Fitting a helical minibinder to a DUF488 protein

How can a helix cover exposed hydrophobic side chains when positive charges lie all around them? That is the problem posed by a site on a bacterial DUF488 domain-containing protein, where tryptophans and leucines sit among lysines and arginines. All structures and binding outcomes here are computed, not measured.

The target: MIKTKRIYDPPSPDDGERLLVMRLWPRGVRKDAIDRWEKELGPSTELLRAYRAGQIDWAEFARRYRAEMREKPELLAELAKRAARGTVTLLCGCEEESKCHRGLLKAMVEGLPPAEPA

The starting 91-residue minibinder: NDDEFDFEIFESHLIELIFKIEFTLFQLRQGNISRREAYRQLEKILRRLRKLDREFRRRFRRSNSRKVRELKRRIRRTIRAAERIIRRVAQ

Folding the sequences together gives this model.
Amino acid sequence: MIKTKRIYDPPSPDDGERLLVMRLWPRGVRKDAIDRWEKELGPSTELLRAYRAGQIDWAEFARRYRAEMREKPELLAELAKRAARGTVTLLCGCEEESKCHRGLLKAMVEGLPPAEPA
Amino acid sequence: NDDEFDFEIFESHLIELIFKIEFTLFQLRQGNISRREAYRQLEKILRRLRKLDREFRRRFRRSNSRKVRELKRRIRRTIRAAERIIRRVAQ
């Protein structure tokens, strides 16, 4: 299954594999807080710059982030396979899932066709 | 390995500080913050850049790789650019 969580919220045994899905490493986070750093599942630095500068709103950010992830179907498929075998928790620094790419990523992976049986 | 992981963390922190400079200047141009507030924010960023430079040079003091040399130069160039910006804002 896929879960989402703020990187700054306490870890739980229920988190399973903890994946940091950020392009840039968050301040104040130790390396042992996560299992894998998946930089390519985070928004590009260009997209981050545009959003932080107020040049685009959330709707446009979400549209562009989805477009970036559609160019990486192999990464989405691999994440789907991991989620089929156990719990995976997607981590980023945003306060709310509904205004963060971790929720968009979860929705995209859950919308994929079921993984082929072993 | 730890070296590559640590290098990428330092690179991340530099990029984040560059974004903060850019955002501060944007807010100033838009009239959303005063010159005094922009100066305060930029001084804080400059202190963080100088700390980053010291920490990076300490962590990678034994490395002569091209990547390490290039990031050392980029950090110092960013510091010099921040210093120039602060002088202009202070006028």
């Amino acid at each position: 299954m896929i879960k989402t969580k703020r990187i700054y919220d306490p870890p739980s045994p229920d988190d399973g594999e903890r994946l940091l899905v950020m392009r840039l490493w968050p301040r104040g986070v130790r390396k042992d807080a996560i299992d894998r750093w998946e930089k390519e599942l985070g928004p590009s630095t260009e997209l981050l710059r545009a959003y932080r500068a107020g040049q685009i709103d959330w709707a446009e950010f979400a549209r562009r982030y989805r477009a970036e992830m559609r160019e990486k179907p192999e990464l989405l498929a691999e994440l789907a396979k991991r989620a089929a075998r156990g719990t995976v928790t997607l981590l980023c620094g945003c306060e709310e899932e509904s205004k963060c790419h971790r929720g968009l990523l979860k929705a995209m992976v859950e919308g994929l066709p079921p993984a082929e049986p072993a | 390995n730890d070296d590559e992981f640590d290098f990428e963390i330092f690179e991340s922190h530099l990029i984040e500080l560059i974004f903060k400079i850019e955002f501060t200047l944007f807010q100033l141009r838009q009239g959303n913050i005063s010159r005094r507030e922009a100066y305060r924010q930029l001084e804080k960023i400059l202190r963080r850049l100088r700390k980053l430079d010291r920490e990076f040079r300490r962590r990678f003091r034994r490395s002569n790789s091209r990547k390490v040399r290039e990031l050392k130069r980029r950090i110092r160039r960013t510091i010099r650019a921040a210093e120039r910006i602060i002088r202009r804002v202070a006028q």

The binder lays its first helix along the site. Its F5, I9, S12 and I15 cover a patch formed by the target's L24, W25 and W37, and S12 hydrogen-bonds to the W25 backbone. Farther along, its F19, F23 and F26 rest on the target helix carrying T45, R49, R52 and A53. Binder acids pair with target bases: D2 and D6 with K31, E8 with K39, E16 with R52, and E22 with R49. This design begins as the running best.

With D2S+F19Y+F26A, predicted binding weakens. S2 keeps a hydrogen bond to target K31 in place of a salt bridge. Y19 hydrogen-bonds to target T45 but leaves R52, and A26 no longer reaches target A53. The losses may outweigh the new bonds, and the starting design stays.

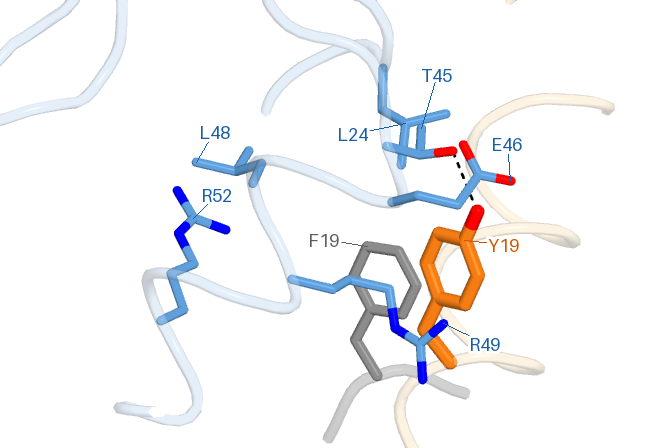
F19Y, with the old side chain in gray, the new in orange, and target T45, R49, R52 and their neighbors in blue. Each close-up shows one of several predicted models, with close polar atoms joined by dashes; the discussion ignores those that don't recur across predictions.

The mutant E8D+F23A+F26Y is predicted to bind more strongly than the running best. The shorter D8 still touches target W37 and pairs with K39. Position 23 moves from target R52 to A53, Y26 meets target Q55, and the binder's Q27 gains a hydrogen bond to the A53 backbone. Removing the ring at 23 may let this end of the helix settle closer, though no mutation is tested alone. All three carry forward.

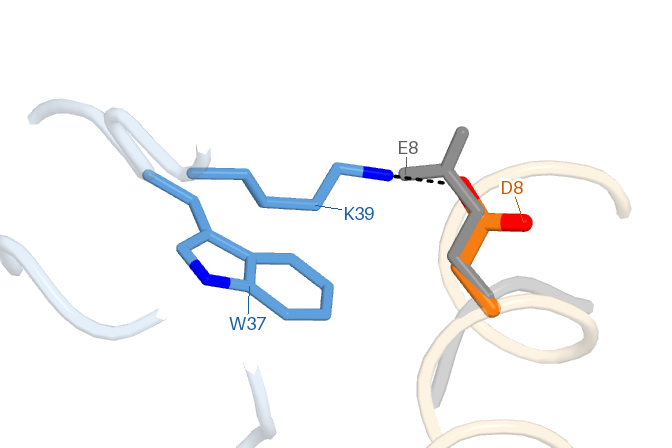
E8D beside target W37 and K39.

Between E16Y+F19K+E22W and the running best, the prediction favors the running best by far. The mutant has no reliable placement on the target, so its contacts are unknown. It removes the acid paired with target R49 and puts a positive lysine where F19 lay against that same arginine, plausibly turning attraction into repulsion.

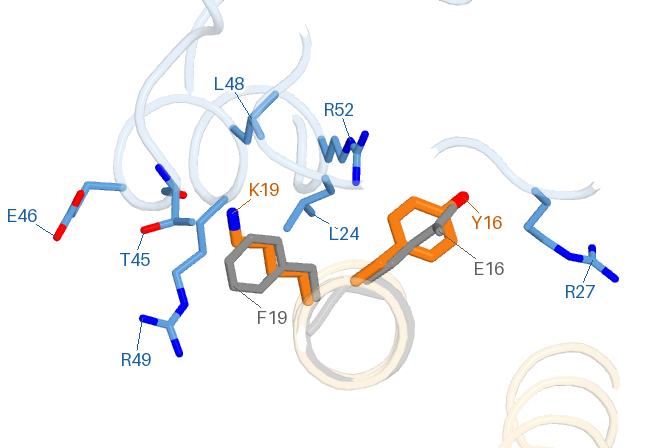
F19K and E16Y, overlaid on the earlier pose, near target L24, R49 and R52.

Predicted affinity improves after E16D+F19L+T24V. In the running best, E16 only grazes target L24 and R52, whereas D16 forms a salt bridge with R52. L19 keeps the contact with target R49 but gives up L24 and T45, and position 24 makes no lasting contact before or after. The salt bridge may explain the gain, even though the binder's positive K20 now sits near R52. This mutant becomes the running best.

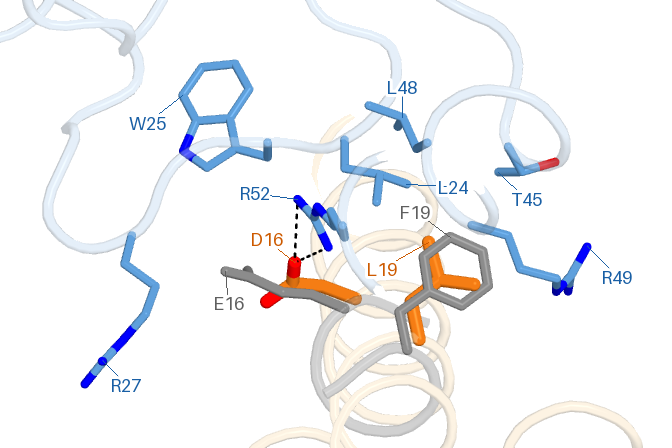
F19L and E16D among target L24, T45, R49 and R52.

L19A+A23Q+Y26E brings a large loss in computed affinity. The old side chains lay against target R49, A53 and Q55, and none of the replacements holds a contact. The binder's D16 salt bridge and Q27 hydrogen bond vanish too, suggesting that nonpolar packing keeps the neighboring polar groups in position.

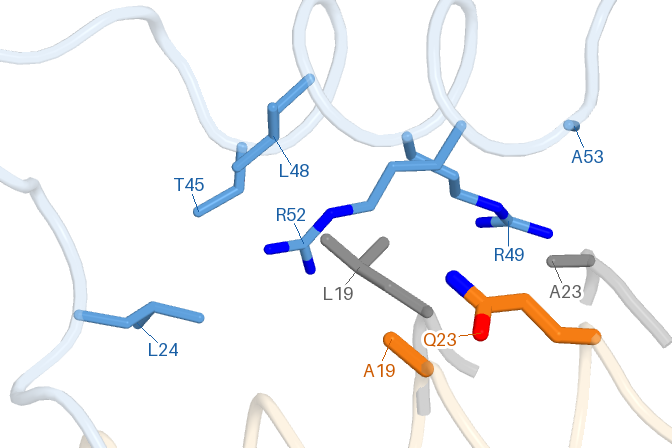
L19A and A23Q near target R49, R52 and A53.

For D8L+D16K+E22L, modelled binding is much weakened, and no dependable bound arrangement emerges. The replaced acids paired with target K39, R52 and R49. Leucine cannot form a salt bridge and lysine would repel R52, so a charge mismatch is the likely cause.

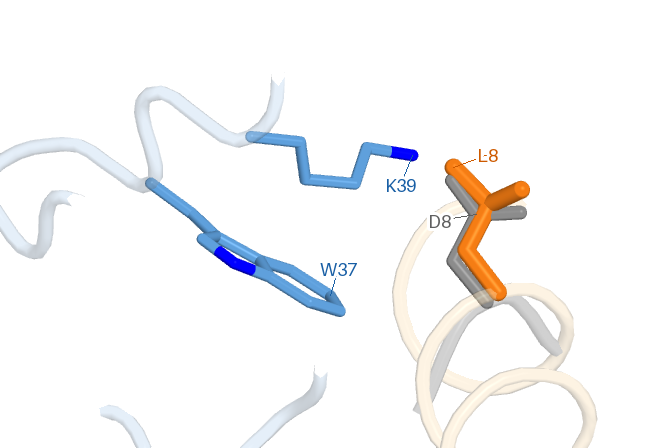
D8L, overlaid on the earlier pose, beside target W37 and K39.

The mutant S12E+E22D+Q27M is expected to bind far more weakly than the running best. Its position on the target is uncertain. Previously, S12 and Q27 hydrogen-bonded to the target backbone at W25 and A53, while E22 paired with R49. Glutamate may crowd the serine's niche, aspartate has less reach, and methionine's side chain cannot donate a hydrogen bond.

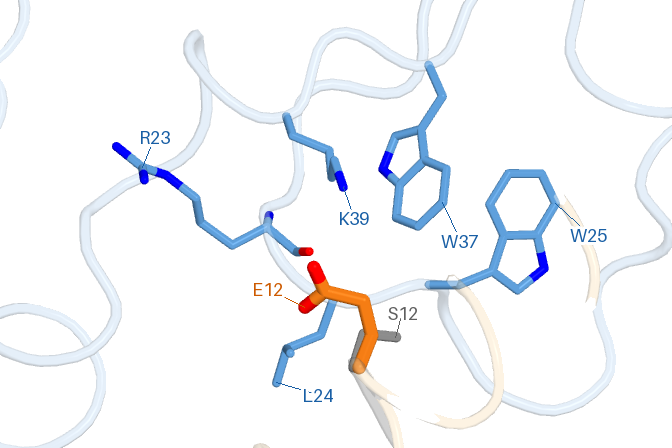
S12E near target L24, W25 and W37.

Set against L19Y+A23F+Y26F, the running best has a large predicted advantage. Y19 still touches target R49 and F23 touches A53, but F26 loses target Q55, and the binder's Q27 loses its hydrogen bond. A ring at 23 may prop the helix away, although the extra bulk at 19 or the missing hydroxyl at 26 could also matter.

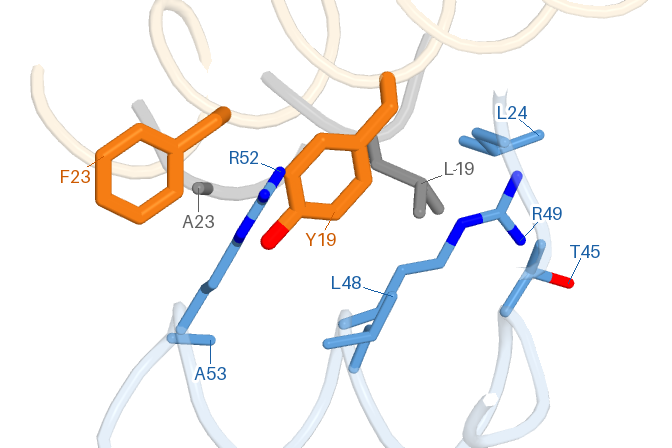
L19Y and A23F beside target R49, R52 and A53.

After S12V+D16V+R48E, predicted affinity falls sharply, with no trustworthy model of the complex. The binder's R48, on its second helix, sits close to target R27, so reversing its charge could in principle help. The valines, however, can make neither the hydrogen bond to target W25 nor the salt bridge to R52, which may swamp any benefit.

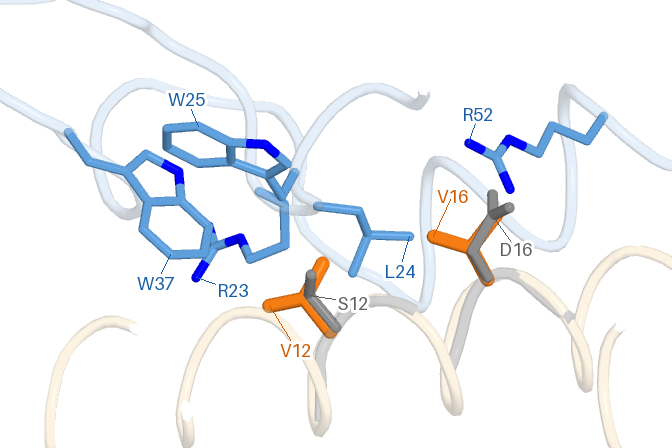
S12V and D16V, overlaid on the earlier pose, near target L24, W25 and R52.

F5Y+I9V+I15L gives a loss in modelled affinity. Y5 slips off target W37 and the smaller V9 loses target K31, while L15 keeps target L24 and adds T45. These are conservative substitutions, so the patch seems to care about shape as well as hydrophobicity.

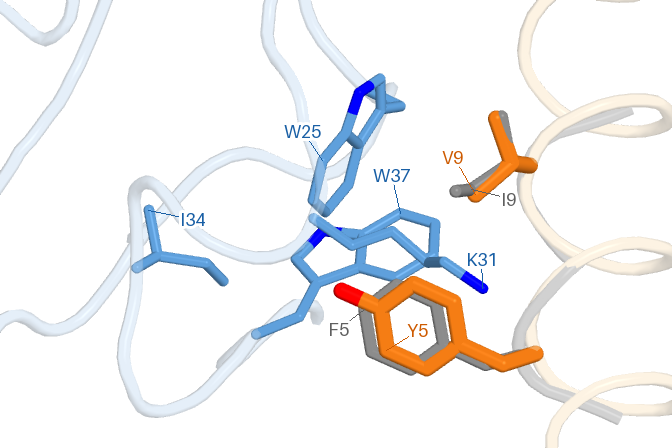
F5Y and I9V beside target W25, K31 and W37.

With D2G+L19I+E22L, predicted binding weakens relative to the running best. G2 loses the salt bridge to target K31, and L22 still lies against target R49 but cannot pair with its charge. I19 adds a contact with target R52, apparently too little to make up for the missing acids.

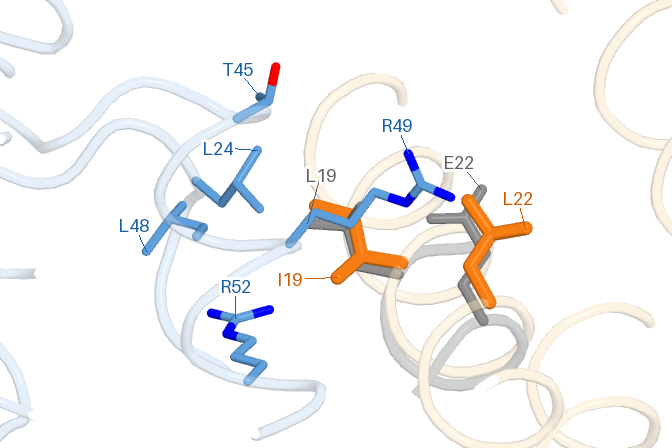
L19I and E22L near target R49 and R52.

The mutant D8W+I9F+Y26L is predicted to bind much more weakly. W8 touches target W37 but forfeits the K39 salt bridge, F9 keeps target W25 while losing K31 and W37, and L26 leaves target Q55. The binder's H13, A23 and Q27 also lose their contacts, hinting that the fit is disturbed along much of the helix.

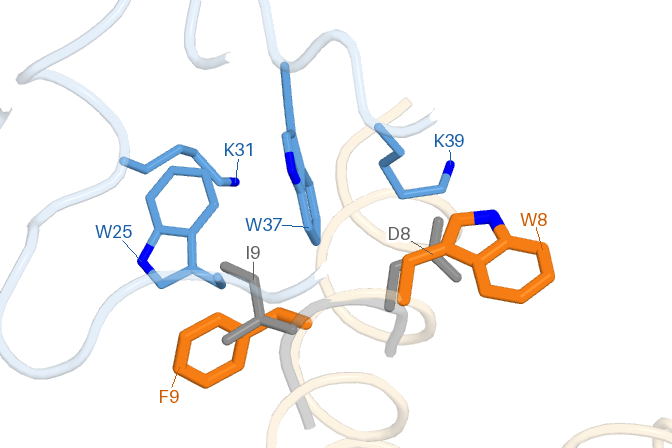
I9F and D8W among target W25, K31, W37 and K39.

Comparing F5E+D16E+A23F with the running best, computed binding strongly favors the latter. E5 gains a salt bridge to target K31 but no longer covers W25 and W37, probably a poor trade. E16 still pairs with target R52. F23 touches target R52 and A53, and as in the previous A23F mutant, the binder loses its Q27 hydrogen bond and its contact with target Q55, though Y26 now bonds to the A53 backbone.

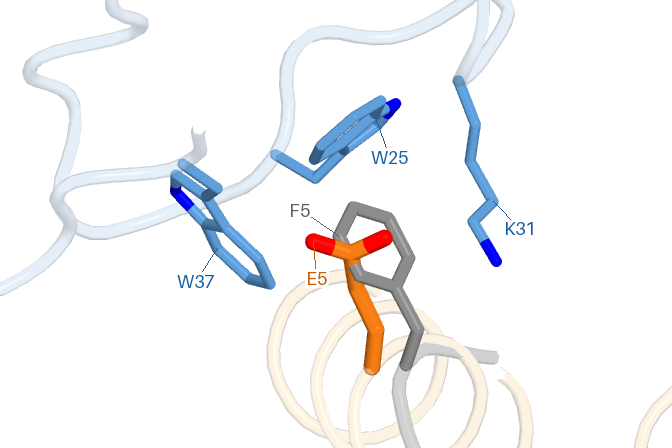
F5E beside target W25, K31 and W37.

Expected affinity is greatly reduced after S12Y+H13L+E22H, and the binder cannot be placed with confidence. S12 was tucked against target L24 and W37, H13 rested on W25, and E22 paired with R49. Tyrosine is probably too large for the serine's space, and a mostly neutral histidine is a poor substitute for an acid.

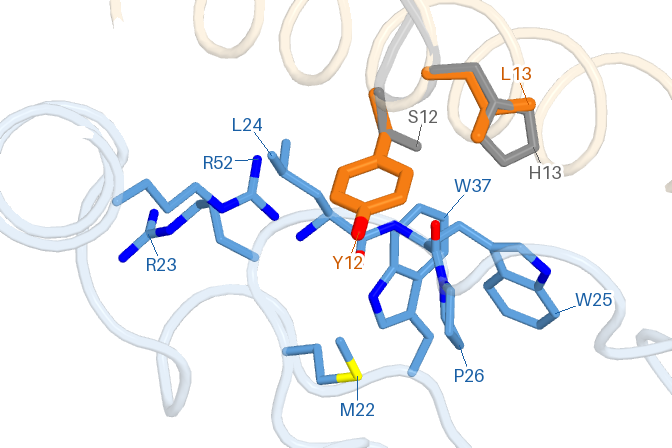
S12Y and H13L, overlaid on the earlier pose, near target L24, W25 and W37.

F5Y+D6E+L19F shows a loss in predicted affinity. Y5 keeps the same target partners, E6 retains the salt bridge to target K31, and F19 regains target L24 and T45. The contacts do not explain this result.

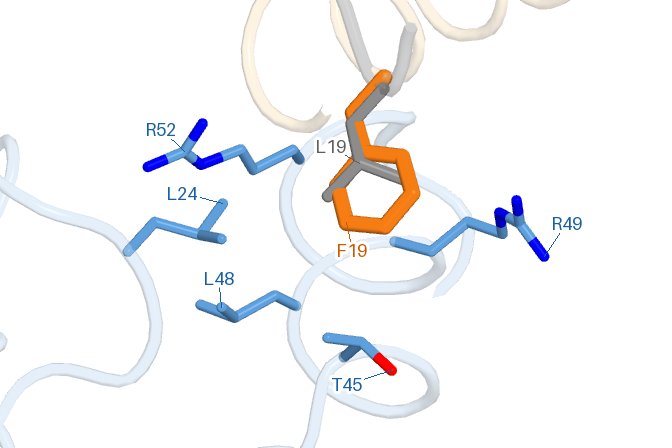
L19F among target L24, T45 and R49.

For D8N+I15V+L19H, computed binding weakens greatly. N8 stays against target W37 but loses the K39 salt bridge. V15 still touches target L24, and H19 meets T45 and R49. The missing charge, the smaller side chain at 15 and the polar ring at 19 could each contribute.

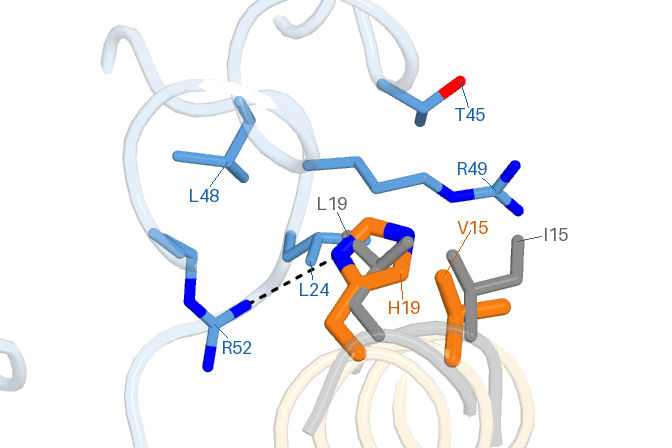
L19H and I15V near target L24, T45 and R49.

The best design overall combines E8D+F23A+F26Y with E16D+F19L+T24V. It has a confidently modelled interface and is predicted to bind far better than the start.

Its sequence: NDDEFDFDIFESHLIDLILKIEAVLYQLRQGNISRREAYRQLEKILRRLRKLDREFRRRFRRSNSRKVRELKRRIRRTIRAAERIIRRVAQ

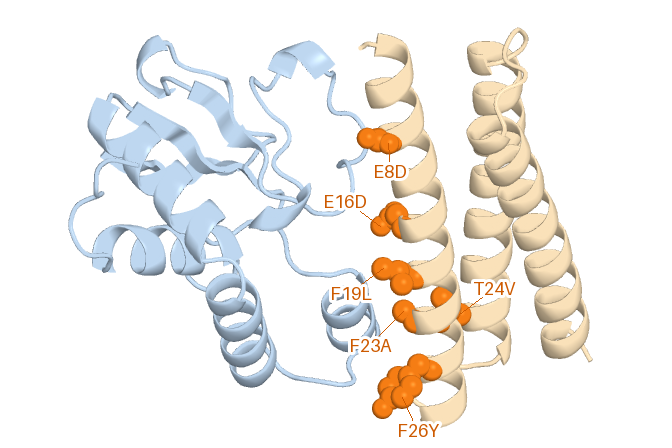
The final complex, with the target in pale blue, the binder in pale orange and side chains that differ from the start as orange spheres.

For this target, the predictions favor a helix that combines close packing with well-placed acids, though mutations always come in groups, so each position's role is an inference. The binder's hydrophobic F5, I9 and I15 cover the target's L24, W25 and W37. Its D2 and D6 meet target K31, while D8, D16 and E22 meet K39, R52 and R49 respectively. At the far end, the favored combination is leucine at 19, a small alanine at 23 and tyrosine at 26. The binder's S12 and Q27 supply hydrogen bonds to the target backbone.

The predictions argue against removing the acids, adding lysines opposite the target's arginines, or putting bulk at binder position 23. Position 12 appears to need a small hydrogen-bonding side chain, since every mutant that replaces its serine lacks a reliable bound structure. Extra aromatic rings are no shortcut either: a larger side chain can touch more of the target in a design predicted to bind less well.